Designing a minibinder for a PKD domain-containing protein

A tryptophan on a beta strand is the landmark of this binding site, which also takes in neighboring strands, loops and a short helix bearing acidic residues. The target is a PKD domain-containing protein from Micrococcaceae, and the binder is a 64-residue minibinder. All structures and binding outcomes here are computed predictions, not laboratory measurements.

Target sequence: MQPATVGSQPGPHTLRGQETNFYADATVQEFNITLLGQKVHITATPATYTWNYGDGTLWGPTISAGAPLPDERIGEQTKTSHIYTATGKYAINLTTHFNGTYTVNGGPNLPIPGQGNIASNPLGLTVWRAVTHNYADNCNENPNGVGC

Starting binder: MKKRPFSKQMIRYNIRELVKTGELKTDKVRVLYEEYDSEKGRNTLYLITEDGKELIVIHFERDD

The predicted pose of the binder on its target:
Amino acid sequence: MQPATVGSQPGPHTLRGQETNFYADATVQEFNITLLGQKVHITATPATYTWNYGDGTLWGPTISAGAPLPDERIGEQTKTSHIYTATGKYAINLTTHFNGTYTVNGGPNLPIPGQGNIASNPLGLTVWRAVTHNYADNCNENPNGVGC
Amino acid sequence: MKKRPFSKQMIRYNIRELVKTGELKTDKVRVLYEEYDSEKGRNTLYLITEDGKELIVIHFERDD
């Protein structure tokens, strides 16, 4: 069973305080196993998601796997976005909660009781701080520039 | 460093924060120069406003 692929915007680097969008692909998965000599076909359908942002923050279960933003909208809050308050390296995981059905040897489609849970591979994200200095030309029309 | 930690979106975020606080009058900037300390993850970006009147120096740092 394949885990969802997780992405971030910005990524693989972001800033402390910057709204960082997280999203995943989550599709219906089908696979076959042999169990006690029987051919079992399983269909797993994503239902809900739990985000672990790697800093002690969890979000979910939620119905949203998120979606990528167009470039000009990166930094907007989304249903799956997160703001980190400390610099560092973080590993982000998404657990996808699946509802399942199965057949045995091509027989009737039957529900699997409960939900399956599959964690994504970790997404690595480095959180930086930006220390910014602005040097205006107001030193009487920029005498020698930067910081005067 | 061959792989820098800053992206267009990170730069844009920081510049827009300066405009929002009134410290900068325009978000129209271009890159003049980049310096790398790739082993320590400290990188410095030098930007100038399109009117040439303001220099912006951004240090990208971790844990310090």

Each variant is made from the parent sequence, meaning the best design so far, and compared with it. Target residues are marked as such, and all others belong to the binder.

Y13, in the binder's helix, touches target L15 and Q18 and hydrogen bonds to the backbone of target G17. I58 rests on target T132, while E61 makes a backbone hydrogen bond and a salt bridge with target R129. Is there any binding benefit from Y13->Q, I58->Y and E61->N? None; the set is a predicted liability. The binder cannot be placed reliably, and no single substitution can be blamed.

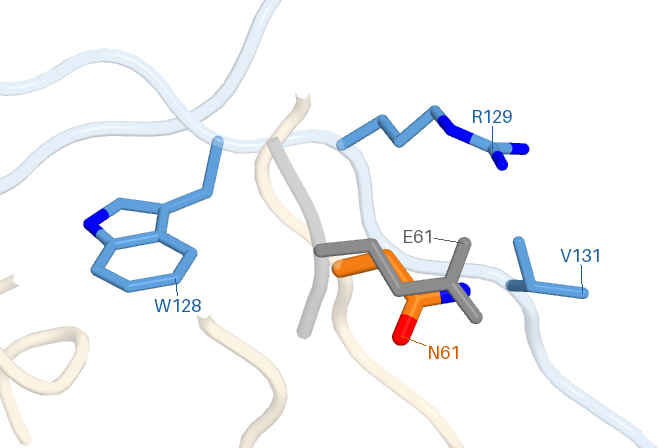
E61->N near target W128, R129 and V131, with the variant laid onto the parent's pose, the old side chain gray, the new one orange and target residues blue. Throughout, dashed lines are the polar contacts of just the one model drawn; only those that persist from model to model count as bonds in the text.

In the binder's third strand, K53 pairs backbones with target D137, while V57 pairs with target H133 and touches target Y135. With K53->H, V57->M and the helix substitution Y13->Q, is predicted binding stronger or weaker? Weaker. Again no dependable pose emerges. Both variants lack the Y13 ring, which suggests that it matters, although neither isolates it.

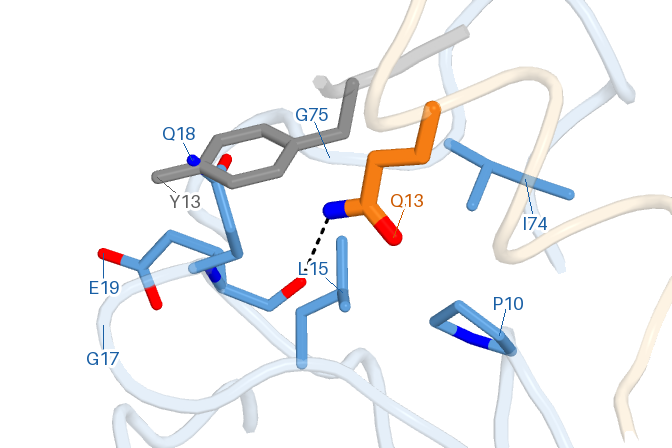
Y13->Q amid target residues including L15, G17, Q18 and I74.

Loop residue P5 lies against target H13 and W128, and I58 against target T132. R62 touches target T126 and W128, near the like charge of target K89. If we swap in P5->M, I58->L and R62->L, does the binder hold on any differently? Not really; the predicted hold is about the same. M5 and L58 keep the old partners, while L62 retains target W128 and bonds through its backbone to target T87. New hydrogen bonds from D63 and D64 may offset the links that Q9 and R12 lose to target D71.

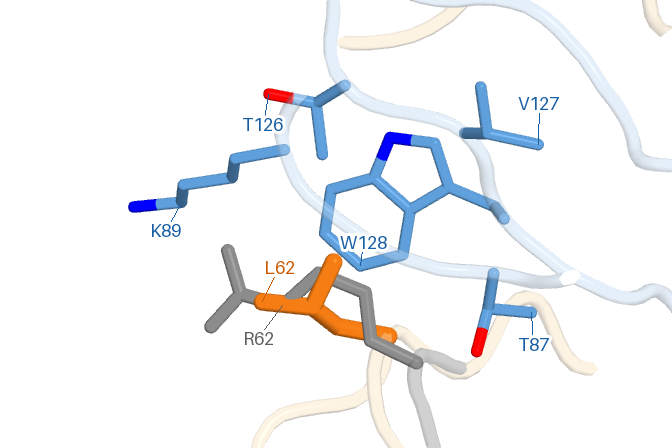
R62->L beside target T87, K89, T126 and W128.

Would dropping the lone substitution P5->L, at the contact with target H13 and W128, mean missing a better binder? No, it is predicted to bind about equally. L5 touches only target H13, and the same links to target D71 disappear. Position 5 seems to tolerate several nonpolar side chains.

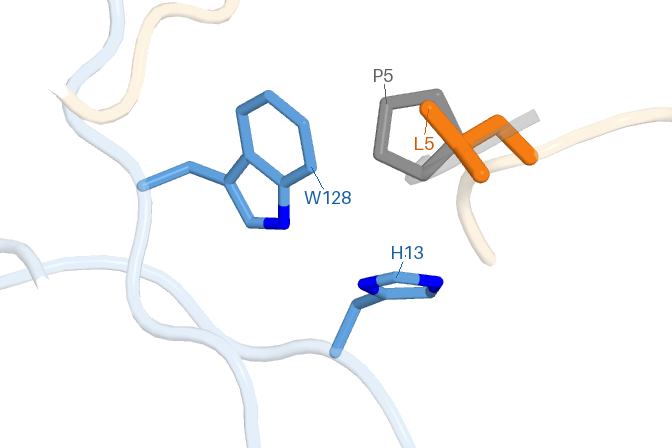
P5->L beside target H13 and W128.

On the third strand, E54 touches target A136, and F60 sits against target L15 and A130. Beyond it, D63 hydrogen bonds to target T87. Do E54->K, F60->R and D63->P bring any binding benefit? None; they are a computed liability, with no trustworthy pose. Putting a charge on a nonpolar patch could be costly, as could losing the hydrogen bonding of D63.

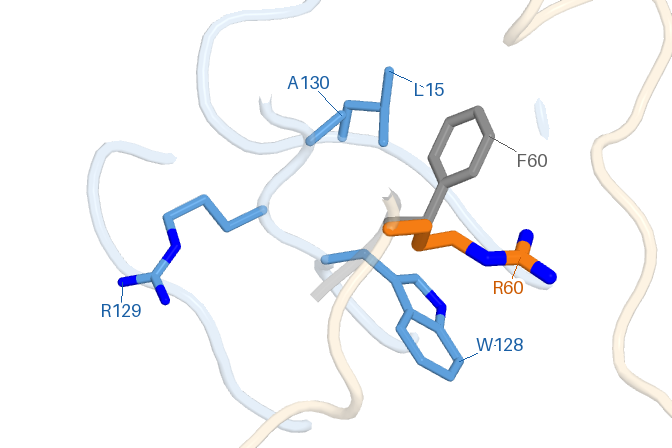
F60->R near target L15, W128, R129 and A130.

N43, on the second strand, makes no lasting contact. E54 touches target A136, and L55 lies against target Y135 and pairs with its backbone. Which word fits predicted binding after N43->Y, E54->L and L55->F, stronger or weaker? Stronger, and this variant becomes the parent sequence. Y43 grazes target W128, L54 meets target N134, and F55 keeps both interactions with target Y135. Added nonpolar surface may help, but the helix contacts also rearrange, and the credit belongs to the set.

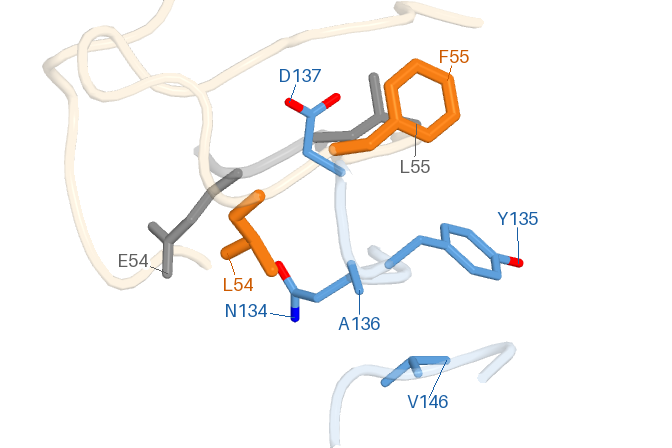
L55->F and E54->L beside target N134, Y135, A136 and D137.

Loop residue E23 now rests on target T132 and hydrogen bonds to its backbone. Does swapping in E23->Q change the binder's hold? Yes, it is predicted to hold on far better, and Q23 is carried forward. Q23 only brushes target A130 and T132, but R16 gains a bond to the backbone of target D71 and contact with target E72. Removing a charge may make this loop cheaper to bury, though its light contacts hardly explain so large a gain.

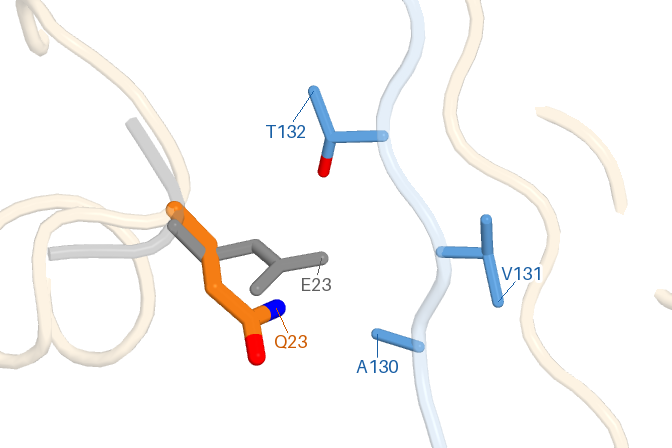
E23->Q beside target A130, V131 and T132.

Q23->F puts a ring at that light contact with target A130 and T132. Would leaving it out mean missing a better binder? No, drop it; predicted binding declines sharply. The binder has no reliable placement, perhaps because this spot cannot accommodate a bulky, nonpolar ring.

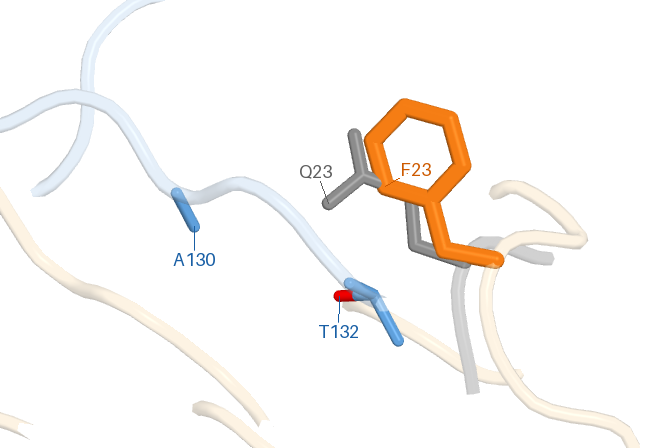
Q23->F near target A130 and T132.

In the helix, M10 lies against target P10, G11 and H13. Any binding benefit from M10->I? None; it is a predicted liability. I10 touches target P10 and I74, while Q9 and Y13 lose hydrogen bonds to target D71, and P5 loses its bond to target H13. Isoleucine branches close to the backbone and may fit less easily than flexible methionine.

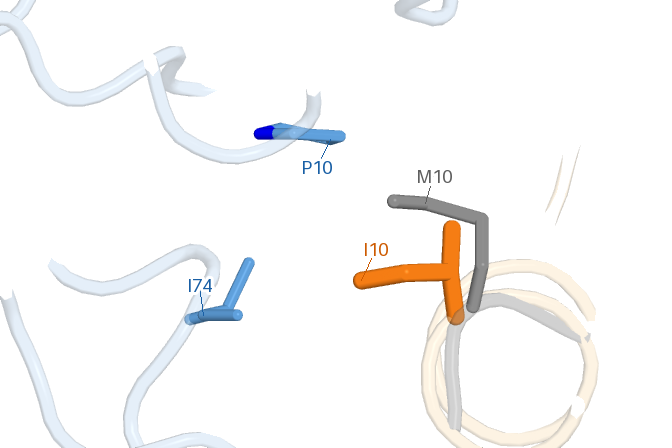
M10->I near target P10 and I74, with the old binder laid onto the new pose.

R12 grazes target D71. V57 and H59 pair backbones with target H133 and V131 respectively, and V57 also touches target Y135. Do R12->K, V57->T and H59->F make modelled binding stronger or weaker? Weaker. The pairing survives and F59 gains contact with target H133, but T57 loses target Y135 and K12 has no stable partner. Either loss could contribute.

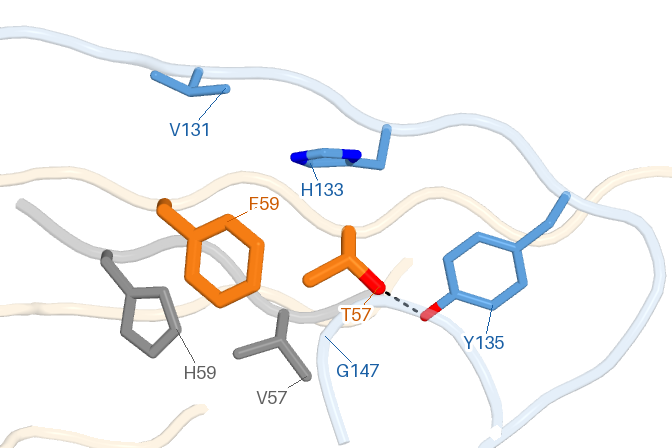
V57->T and H59->F beside target V131, H133 and Y135.

K20, in the helix, hydrogen bonds to the backbone of target G75. K53 skims target A136 and D137, and L54 touches target N134 and D137. With K20->E, K53->R and L54->H swapped in, is the hold any different? Yes, the binder loses much of its predicted hold. E20 disengages, R53 reaches target G147, and H54 bonds to target N134. The pose shifts, and F6 leaves target H13 and W128. One possible cause is that glutamate cannot donate a hydrogen bond as lysine does.

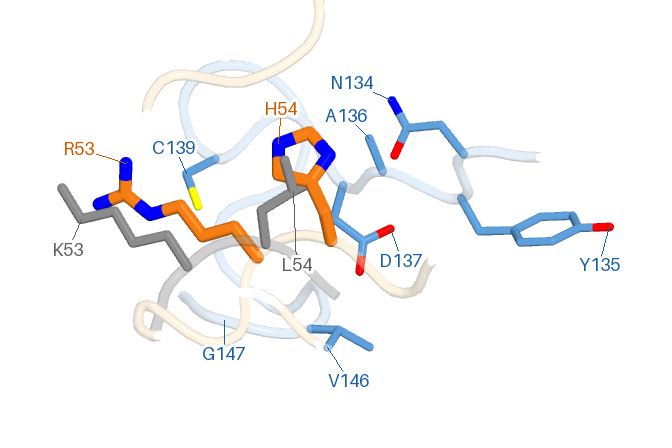
L54->H and K53->R near target N134, A136, D137 and G147.

R16 touches target E72 and hydrogen bonds to the backbone at target D71 and I74. Would discarding R16->P cost us a better binder? No, predicted binding declines. P16 makes no lasting contact. Proline cannot supply those bonds and tends to distort a helix, so both effects probably count.

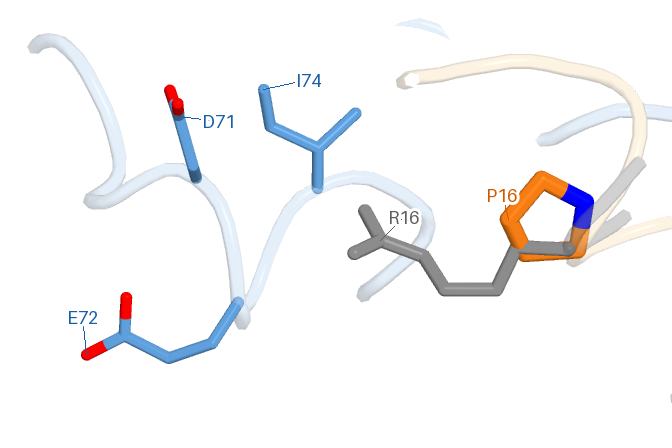
R16->P near target D71, E72 and I74.

Q9, also in the helix, hydrogen bonds to target D71. Is there any binding benefit from Q9->K? Yes, a predicted benefit, and K9 joins the parent sequence. It lies against target D71 and forms a salt bridge with it, so pairing opposite charges is the likely reason.

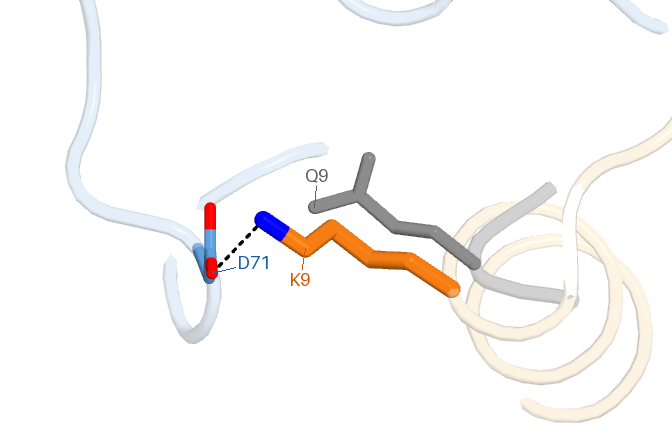
Q9->K beside target D71.

E17 touches target L15 and Q18, loop residue S38 has no regular target partner, and E61 keeps its backbone bond and salt bridge to target R129. Is predicted binding stronger or weaker with E17->F, S38->P and E61->Q? Stronger, and all three are kept. F17 covers target L15, G17 and Q18, P38 stays out of contact, and Q61 only skims target T87 and W128. A ring plausibly suits the target's leucine better than a carboxylate does, but its share is not isolated.

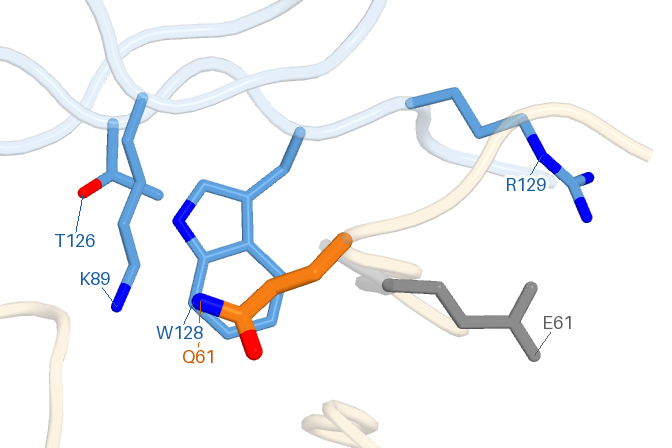
E61->Q near target K89, T126, W128 and R129.

By now R62 makes no persistent contact with the target. If we swap in R62->H, does the binder hold on differently? Not really; the computed hold is much as before, and R62 stays. H62 bonds through its backbone to target R129, while K9 loses its salt bridge to target D71. The changes may cancel.

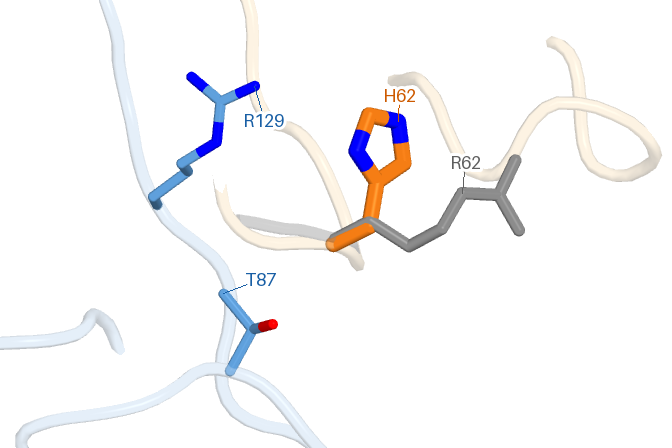
R62->H near target T87 and R129.

M10 now rests on target P12. Y36, on the first strand, brushes target W128, and Q61 brushes target T87 and W128. Would dropping the variant with M10->F, Y36->V and Q61->M mean missing a better binder? No, predicted binding falls steeply. F10 meets target P10, H13 and T14, and M61 pairs with target R129, but V36 loses contact, P5 leaves target H13 and W128, and D63 loses its bond to target T87. The larger residue at position 10 may displace the nearby binder loop.

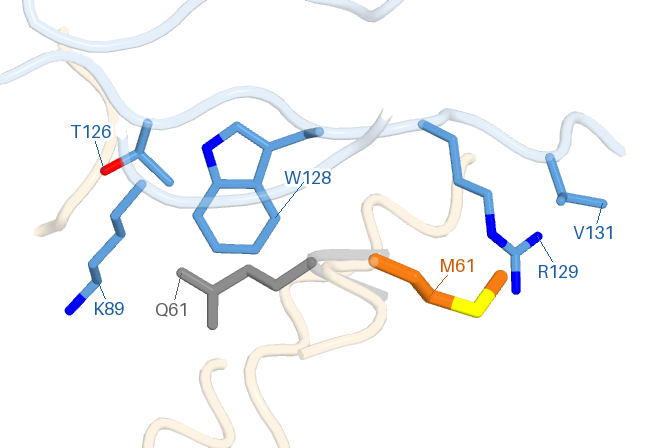
Q61->M amid target residues including W128, R129 and V131.

F60 is now only in glancing contact with target W128 and R129. Any binding benefit from F60->Y? No benefit and no harm are predicted, so F60 stays. Y60 pairs backbones with target R129 and touches target V131, and D64 gains a salt bridge to target R129. The contacts do not explain why these additions bring no gain.

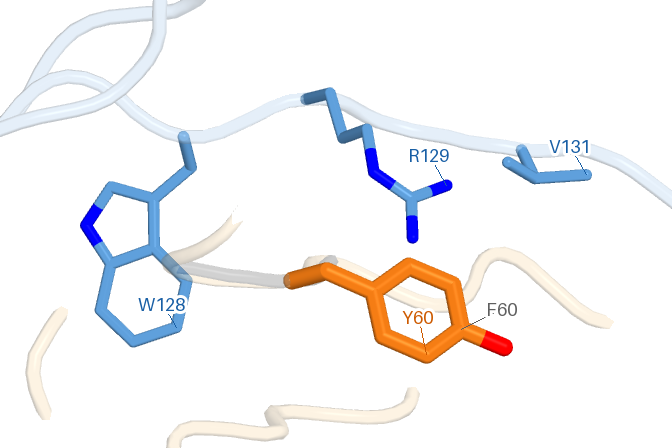
F60->Y beside target W128, R129 and V131.

N14 touches target L15, F17 covers target L15, G17 and Q18, and Q61 skims target T87 and W128. After N14->H, F17->E and Q61->E, is predicted binding stronger or weaker? Much weaker. H14 keeps target L15 and E61 regains its bonds to target R129, but E17 has no settled contact, and Y13 loses target P10 and D71. This fits a role for the F17 ring, although the other substitutions may share the blame.

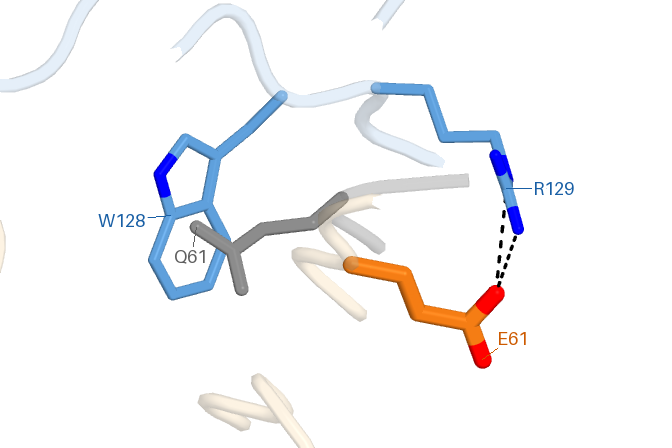
Q61->E near target W128 and R129, with the old binder laid onto the new pose.

The best design carries Q9->K, E17->F, E23->Q, S38->P, N43->Y, E54->L, L55->F and E61->Q. It is predicted to bind far better than the starting binder, and its interface is modelled with confidence.

Final binder: MKKRPFSKKMIRYNIRFLVKTGQLKTDKVRVLYEEYDPEKGRYTLYLITEDGKLFIVIHFQRDD

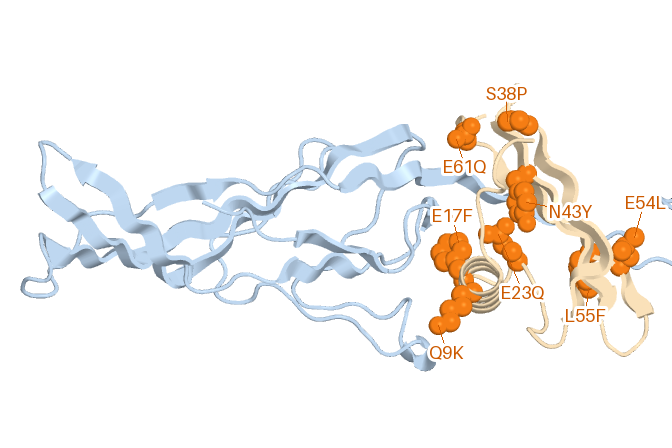
The final complex, with the target pale blue, the binder pale orange and side chains that differ from the start as orange spheres.

The predictions favor a binder whose helix carries most of the interface. Facing target D71, E72 and I74, they favor lysine at 9 for a salt bridge, tyrosine at 13 for packing and a hydrogen bond, and arginine at 16 to reach the target's backbone. Flexible methionine suits position 10 beside target P12. N14 and an aromatic residue at 17 cover target L15, although the evidence for positions 13, 14 and 17 comes only from combined substitutions.

Outside the helix, the predictions strongly favor neutral, polar glutamine at 23 over glutamate or phenylalanine. Nonpolar residues at 5 and 6 cover target H13 and W128, leucine at 54 meets target Y135 and A136, and aspartate at 63 bonds to target T87. The predictions argue against proline at 16 and isoleucine at 10 and, less certainly, against a ring at 10, acidic residues at 17 or 20, and arginine at 60. Extra bonds to target R129 are a poor guide by themselves, since no variant that gains them is predicted to bind better.